Mutating a minibinder against bacteriophage Gp15

The target is the bacteriophage Gp15 protein from Eubacteriales.

Target sequence: MNPLYEKFPDYVEVRGRRCRIVTDFREWIKLSELLGMAGRLNGKVLDMVLDWYIDPPSSVTDGVYALQRFLAGAELYEIDGRSLEGNQGCGKPVYSFEHDARCIYSDFLRCYGIDLEQVPYMHWWKFLILFEGLPQDTETKERIYYRSVNLNEIKDKEERKRIKEIKKRIALPMRKSGPDDYQIGEFFG

Starting binder sequence: MSEPLTPEERAALWDALREAEDVREEAEEGGEPPSPALERLIEALEDAINRAFERRYRARRRR

Folding the sequences together gives this model.
Amino acid sequence: MNPLYEKFPDYVEVRGRRCRIVTDFREWIKLSELLGMAGRLNGKVLDMVLDWYIDPPSSVTDGVYALQRFLAGAELYEIDGRSLEGNQGCGKPVYSFEHDARCIYSDFLRCYGIDLEQVPYMHWWKFLILFEGLPQDTETKERIYYRSVNLNEIKDKEERKRIKEIKKRIALPMRKSGPDDYQIGEFFG
Amino acid sequence: MSEPLTPEERAALWDALREAEDVREEAEEGGEPPSPALERLIEALEDAINRAFERRYRARRRR
């Protein structure tokens, strides 16, 4: 979509039907936390996630997928041909609205004059555009950059060591690994 | 009049669907084609989940 002249949608399509959703950025920050949690297999989480729908979808599975696409801004970034990986670099998150909240808050205020606490409404995709558009010299963007750096591509040993120390200082907590992190075939002799 | 399922019962349907999908994914990673019986099970679980949430929606509208 082109945000310069198209209105941001207040719906997602599920099996060809428009289902209205909440769109304020605060709700979508909360949903990002719910959907990012490992082991979201109980009905409490599923029930809460589907409360983002004002008009409930006919398919729960497709409805959850549609929310994940809206969270990632899939239609917003589609014109650029960009991947839907969003907040992931090589299977690891590069930002967290929980752990980076204070620098995001401060950088919006300093760079845009926007006090996020005082905004009565902001569409989730507008928040994403402004978040992505933060200047590279902000604490928020520096954290994303250094978390994204592949140490193996840095030839200079002193620079690699410097960046390694920075990555350690800003590391996001890793969620516990599931069974998928080991090779089951090791037991076949 | 029938009561809608509890959140715990909806979670159980969802967990069963997730496990069936994991079995399908593991078979695909191992190079096996998906079985028609597994596909039917997944479809039945999806239908049951969709009906459970439709009942929840109707019950909340009557308030």

All structures and outcomes here are computed predictions, and none has been tested by experiment.

Problem 1. What happens when the starting binder takes the mutation alanine 11 to glutamine?

Solution. This is expected to reduce affinity greatly. Ala11, in the binder's first helix, rests against the target's Asn42, whereas the glutamine candidate has no reliably modelled binding position. The longer side chain may not fit. The starting design remains the running best.

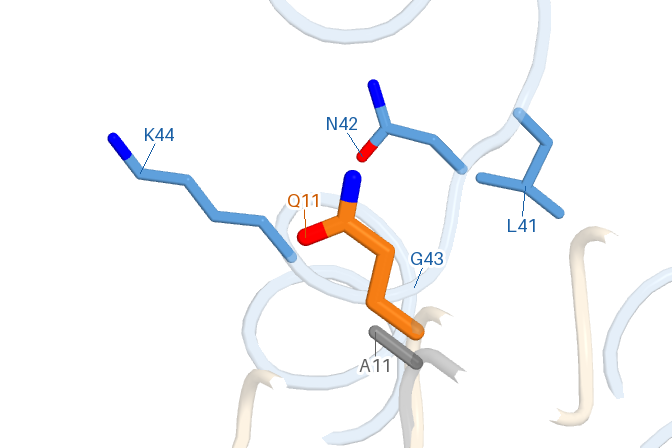
Alanine 11 to glutamine beside target residues Leu41 to Lys44, with the old side chain in gray, the new one in orange and the target's residues in blue. These views use one predicted model apiece and draw its polar contacts as dashes; some don't hold up in repeat predictions, and the text doesn't count them.

Problem 2. Next door on the binder, what does arginine 10 to lysine do?

Solution. A large reduction in affinity is expected. Arg10 forms a salt bridge with the target's Asp47, and with lysine the complex becomes uncertain. Both side chains are positive, so arginine's reach or its broad, hydrogen-bonding tip probably matters.

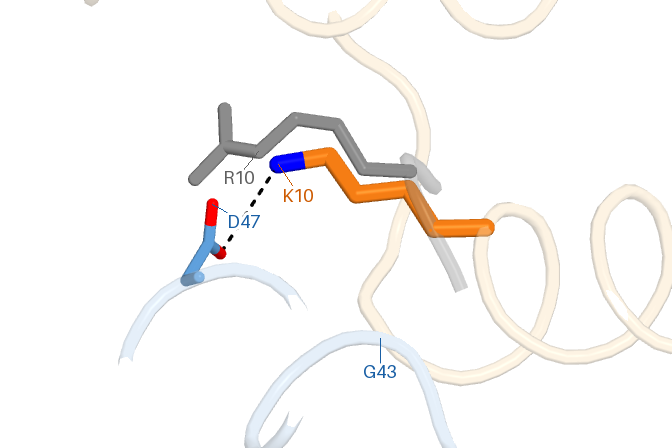
Arginine 10 to lysine, with the target's Gly43 and Asp47.

Problem 3. How does the binder fare with alanine 11 to arginine plus isoleucine 49 to valine?

Solution. The pair is expected to reduce affinity sharply. Before, Ala11 meets the target's Asn42, and Ile49, in the second helix, meets the target's Val60. Afterward, no dependable arrangement emerges. Crowding at 11 or thinner hydrophobic contact at 49 could be responsible.

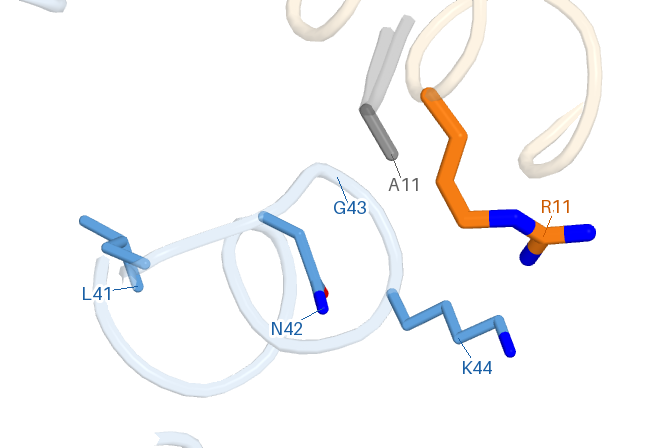
Alanine 11 to arginine, near target residues Leu41 to Lys44.

Problem 4. What follows from changing the binder's alanine 11 to asparagine?

Solution. This candidate is expected to reduce affinity. The binder shifts, and Asn11 lies against the target's Gly43 and Lys44 instead of Asn42. Among other changes, binder Asp15 gains a hydrogen bond to the Gly43 backbone, but binder Phe53 loses the target's Leu46 and Asp47. Even modest extra bulk seems to disturb the fit, and alanine stays.

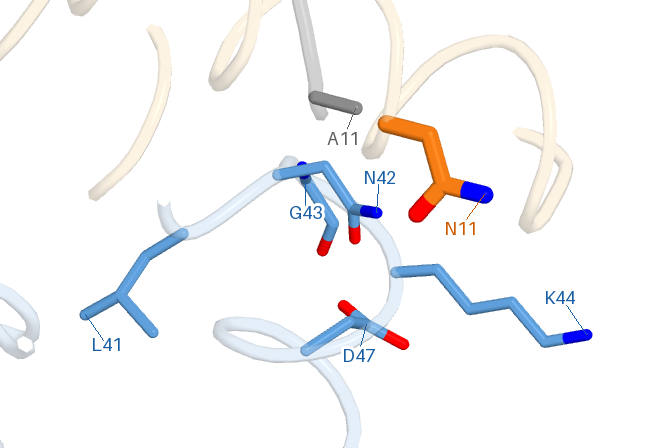
Alanine 11 to asparagine, with the target's Asn42, Gly43 and Lys44.

Problem 5. Farther along the binder's first helix, what is the effect of glutamate 21 to lysine?

Solution. The mutation is expected to enhance affinity, and this candidate becomes the running best. Glu21 has no consistent partner, and Lys21 only grazes the target's Thr61. Binder Arg18 also comes close to the target's like-charged Arg40, which would ordinarily be unfavorable. These contacts do not explain the gain.

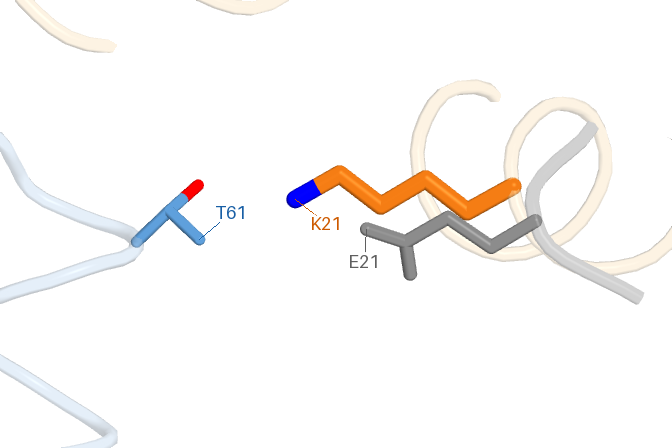
Glutamate 21 to lysine, with the target's Thr61.

Problem 6. What if the running best takes tryptophan 14 to methionine and glutamate 46 to threonine?

Solution. Expected affinity is greatly reduced. Binder Trp14 hydrogen bonds to the backbone of the target's Leu41 and nestles among target residues including Leu46, Val60 and Val64, while binder Glu46 just brushes the target's Thr61. The candidate cannot be placed with confidence. Losing the broad ring is the likelier cause, although neither mutation is tested alone.

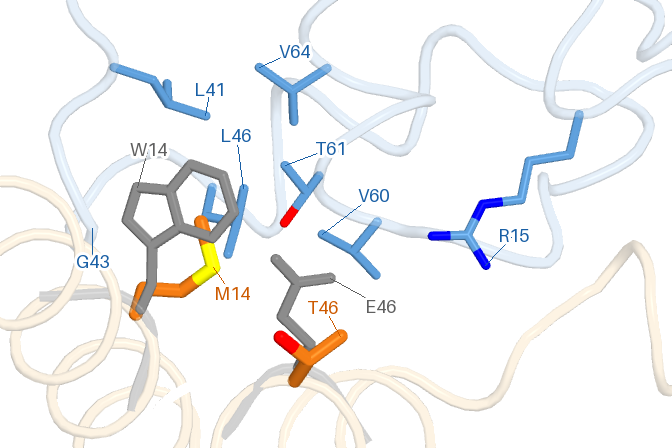
Tryptophan 14 to methionine and glutamate 46 to threonine, overlaid on the earlier pose near the target's Leu41, Leu46, Val60 and Thr61.

Problem 7. In the binder's second helix, what comes of arginine 56 to threonine?

Solution. It is expected to reduce affinity severely. Arg56 lies along the target's Asp47 and forms salt bridges with both Asp47 and Asp51. Short, neutral threonine makes no lasting contact. Binder Asn50 picks up the target's Ser59, but that apparently cannot replace the charge pairing.

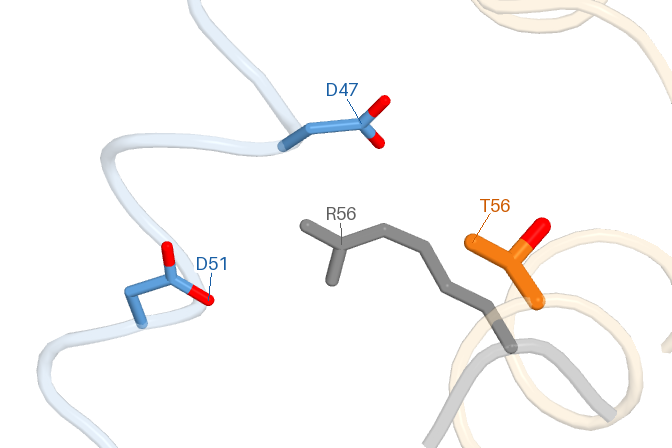
Arginine 56 to threonine, with the target's Asp47 and Asp51.

Problem 8. How does a candidate with tryptophan 14 to isoleucine and glutamate 46 to histidine compare with the running best?

Solution. Together these are expected to reduce affinity greatly. No trustworthy binding position remains. Isoleucine is hydrophobic, but it can neither donate tryptophan's hydrogen bond to the target's Leu41 nor cover as much surface. That plausibly explains the loss, though histidine near the target's Thr61 may contribute.

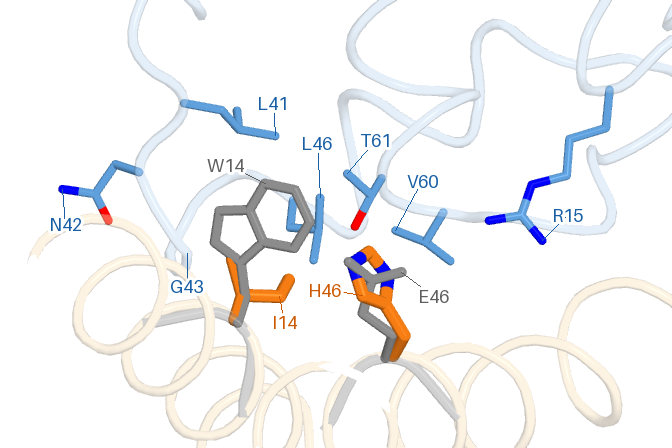
Tryptophan 14 to isoleucine and glutamate 46 to histidine, overlaid on the earlier pose near the target's Leu41, Leu46, Val60 and Thr61.

Problem 9. What results from trimming the binder's arginine 10 to alanine?

Solution. A steep reduction in affinity is expected. Alanine cannot form the salt bridge to the target's Asp47, and the binder's placement becomes unreliable. Taken with the lysine candidate, this suggests that the site needs both arginine's charge and its shape.

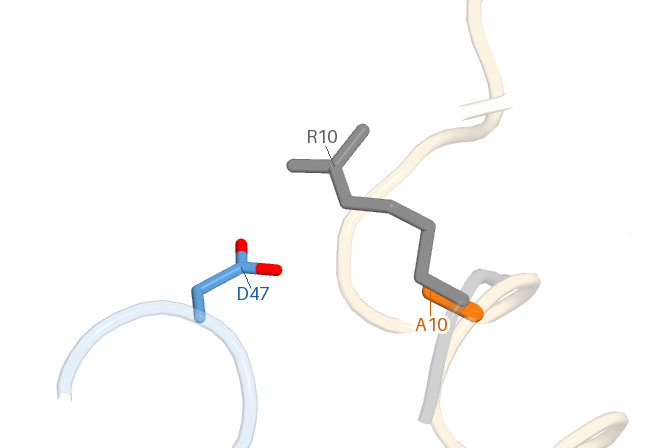
Arginine 10 to alanine, superimposed on the earlier pose beside the target's Asp47.

Problem 10. What do arginine 18 to tryptophan and glutamate 26 to arginine do in the binder's first helix?

Solution. They are expected to enhance affinity, and both join Lys21 in the running best. Arg18 hydrogen bonds to the target's Leu41 backbone but presses a positive charge against the target's Arg40. Trp18 gives up that bond and touches Arg40 without the charge, which may relieve repulsion. Position 26 has no stable contact before or after, yet its contribution cannot be excluded.

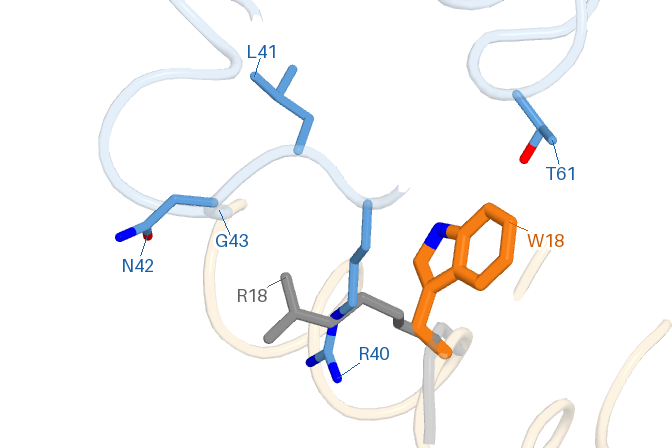
Arginine 18 to tryptophan, with the target's Arg40 and Leu41.

Problem 11. How does the binder respond to tyrosine 57 to phenylalanine?

Solution. Removing this hydroxyl is expected to reduce affinity sharply. Tyr57 hydrogen bonds to the backbone of the target's Ile54 and leans on its Pro56. Phe57 touches both but cannot make the bond. The binder shifts, losing the hydrogen bond from its Trp14 to target Leu41 and the salt bridge from its Asp22 to target Arg40, despite new contacts elsewhere. The hydroxyl may help align the whole interface.

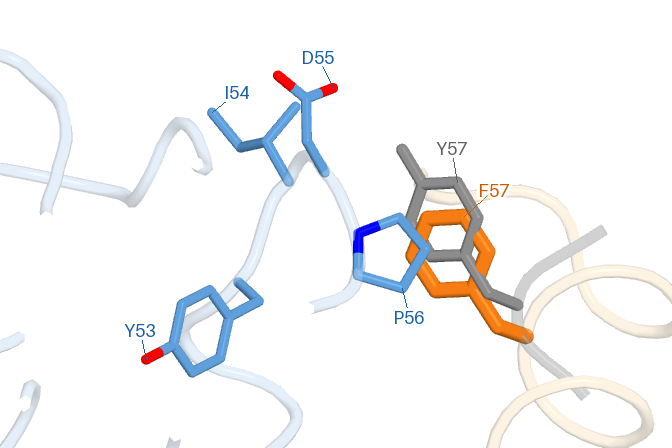
Tyrosine 57 to phenylalanine, beside target residues Tyr53 to Pro56.

Problem 12. What happens when the binder combines lysine 21 to leucine with isoleucine 49 to alanine?

Solution. Affinity is expected to be much reduced. Either residue at 21 only skims the target's Thr61, while Ala49 keeps little of isoleucine's contact with the target's Val60. Binder Trp14 also trades target partners, gaining Asp47 and Leu50 but losing Thr61, Val64 and the Leu41 hydrogen bond. A gap at 49 is a plausible cause, but the two effects are not separated.

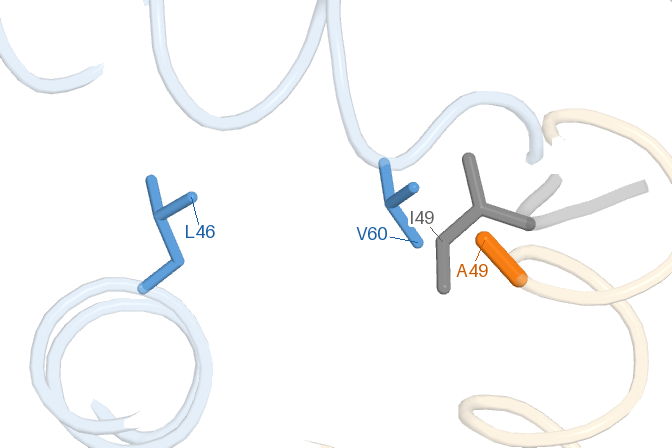
Isoleucine 49 to alanine, with the target's Leu46 and Val60.

Problem 13. Near the end of the binder's second helix, what does arginine 60 to glutamate do?

Solution. The charge reversal is expected to reduce affinity. Arg60 forms a salt bridge with the target's Asp51, whereas Glu60 finds no regular partner. A negative side chain seems poorly suited to this acidic patch.

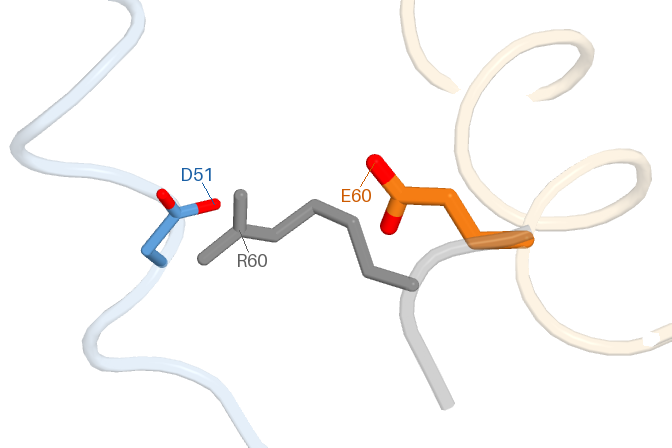
Arginine 60 to glutamate, with the target's Asp51.

Problem 14. What is the effect of the binder mutation phenylalanine 53 to tyrosine?

Solution. Expect a large reduction in affinity. Phe53 sits against the target's Leu46, Asp47, Leu50 and Val60, and Tyr53 retains only the last two. Binder Trp18 gains target Tyr182, while binder Asp22 loses its salt bridge to target Arg40. The largely hydrophobic site probably accommodates the added hydroxyl poorly.

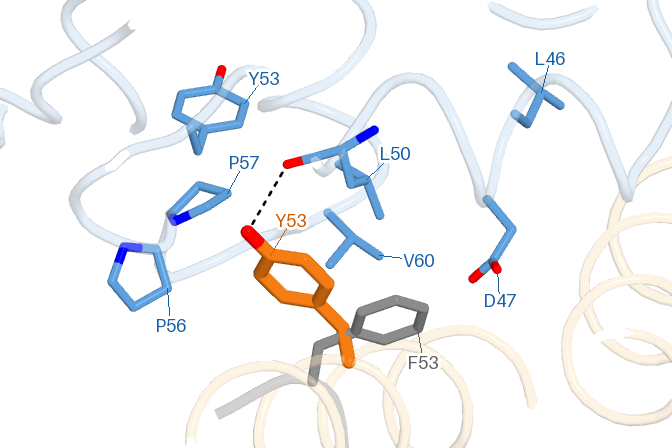
Phenylalanine 53 to tyrosine, among the target's Leu46, Asp47, Leu50 and Val60.

Problem 15. What does alanine 11 to glutamine do in the current running best?

Solution. As in the starting design, it is expected to reduce affinity greatly. Ala11 now rests on the target's Gly43, and glutamine again leaves the complex uncertain. Such a close approach to the target's backbone appears to call for a small residue.

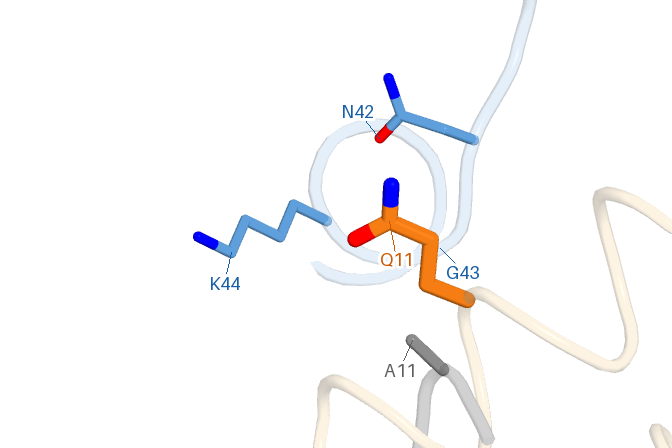
Alanine 11 to glutamine, with the target's Asn42, Gly43 and Lys44.

Problem 16. How does a candidate with arginine 56 to tyrosine fare?

Solution. Reduced affinity is expected. The salt bridges to the target's Asp47 and Asp51 give way to a glancing contact with Asp47. Neither small threonine nor bulky tyrosine replaces arginine, which points to positive charge as the important feature.

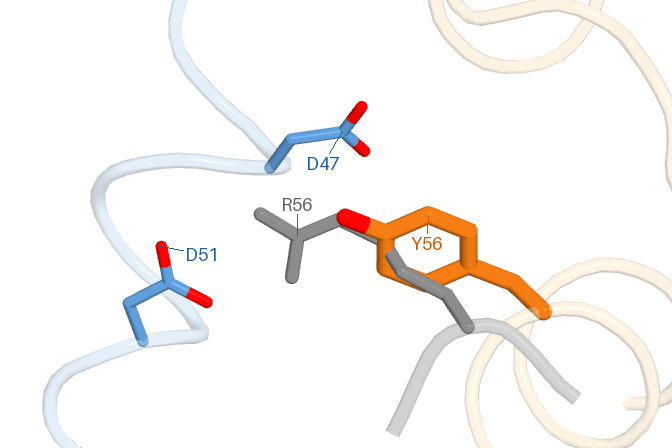
Arginine 56 to tyrosine, with the target's Asp47 and Asp51.

Problem 17. What follows from changing the binder's tryptophan 18 to glutamine?

Solution. This is expected to enhance affinity, so Gln18 enters the running best. Trp18 lies against the target's Arg40, while Gln18 hardly reaches it, so contact alone does not explain the gain. A neutral, polar side chain may avoid both charge repulsion and the cost of a partly exposed ring.

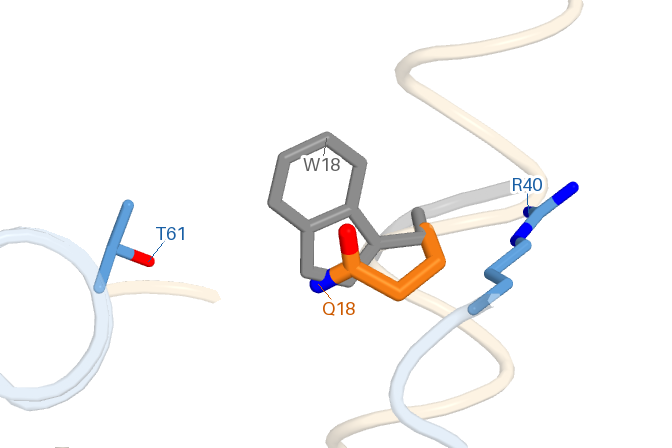
Tryptophan 18 to glutamine, with the target's Arg40 and Thr61.

Problem 18. What comes of phenylalanine 53 to valine in the binder?

Solution. Expected affinity is about unchanged, and the running best keeps Phe53. Val53 holds the target's Leu50 and Val60 but loses Leu46 and Asp47. Perhaps in compensation, binder Ile49 reaches Leu46 and binder Lys21 hydrogen bonds to target Thr61. Tyrosine loses the same contacts at 53 and fares far worse, suggesting that nonpolar character matters more than a ring.

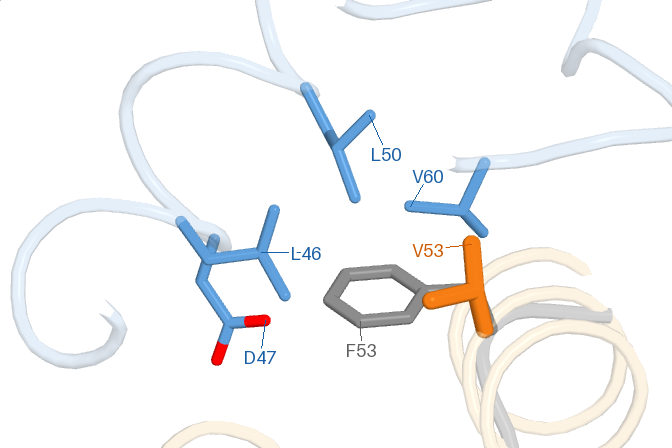
Phenylalanine 53 to valine, among the target's Leu46, Asp47, Leu50 and Val60.

The best design overall is candidate 17, which differs from the start by arginine 18 to glutamine, glutamate 21 to lysine and glutamate 26 to arginine. Together these are expected to enhance affinity greatly, and the interface is modelled with confidence.

Final binder sequence: MSEPLTPEERAALWDALQEAKDVRERAEEGGEPPSPALERLIEALEDAINRAFERRYRARRRR

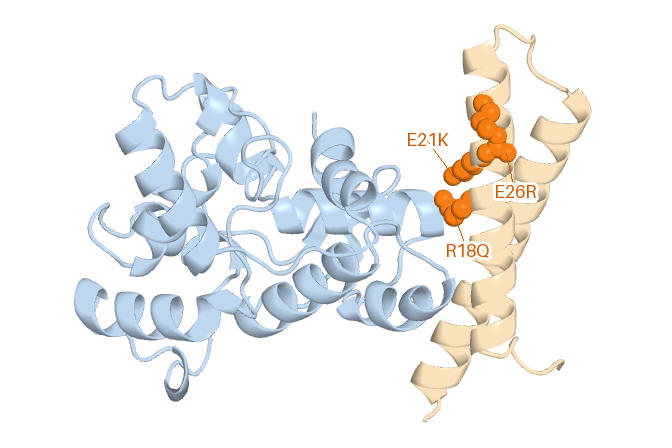
The final complex, with the target in pale blue, the binder in pale orange and side chains that differ from the start as orange spheres.

For this target, the predictions favor a hydrophobic center flanked by salt bridges. Binder Trp14 covers the target's Leu46, Val60 and Val64 and hydrogen bonds to its Leu41 backbone, while binder Ile49 adds contact with Val60, though neither position is mutated alone. Binder position 53 suits nonpolar phenylalanine or valine. Arginines at binder positions 10, 56 and 60 pair with the target's Asp47 and Asp51, and binder Asp22 pairs with target Arg40.

Elsewhere on the binder, the predictions favor small alanine at 11, tyrosine at 57, neutral glutamine at 18 and, for unclear reasons, lysine at 21. They disfavor enlarging position 11, replacing the salt-bridging arginines, adding a hydroxyl at 53, removing the one at 57 and, less certainly, shrinking positions 14 or 49.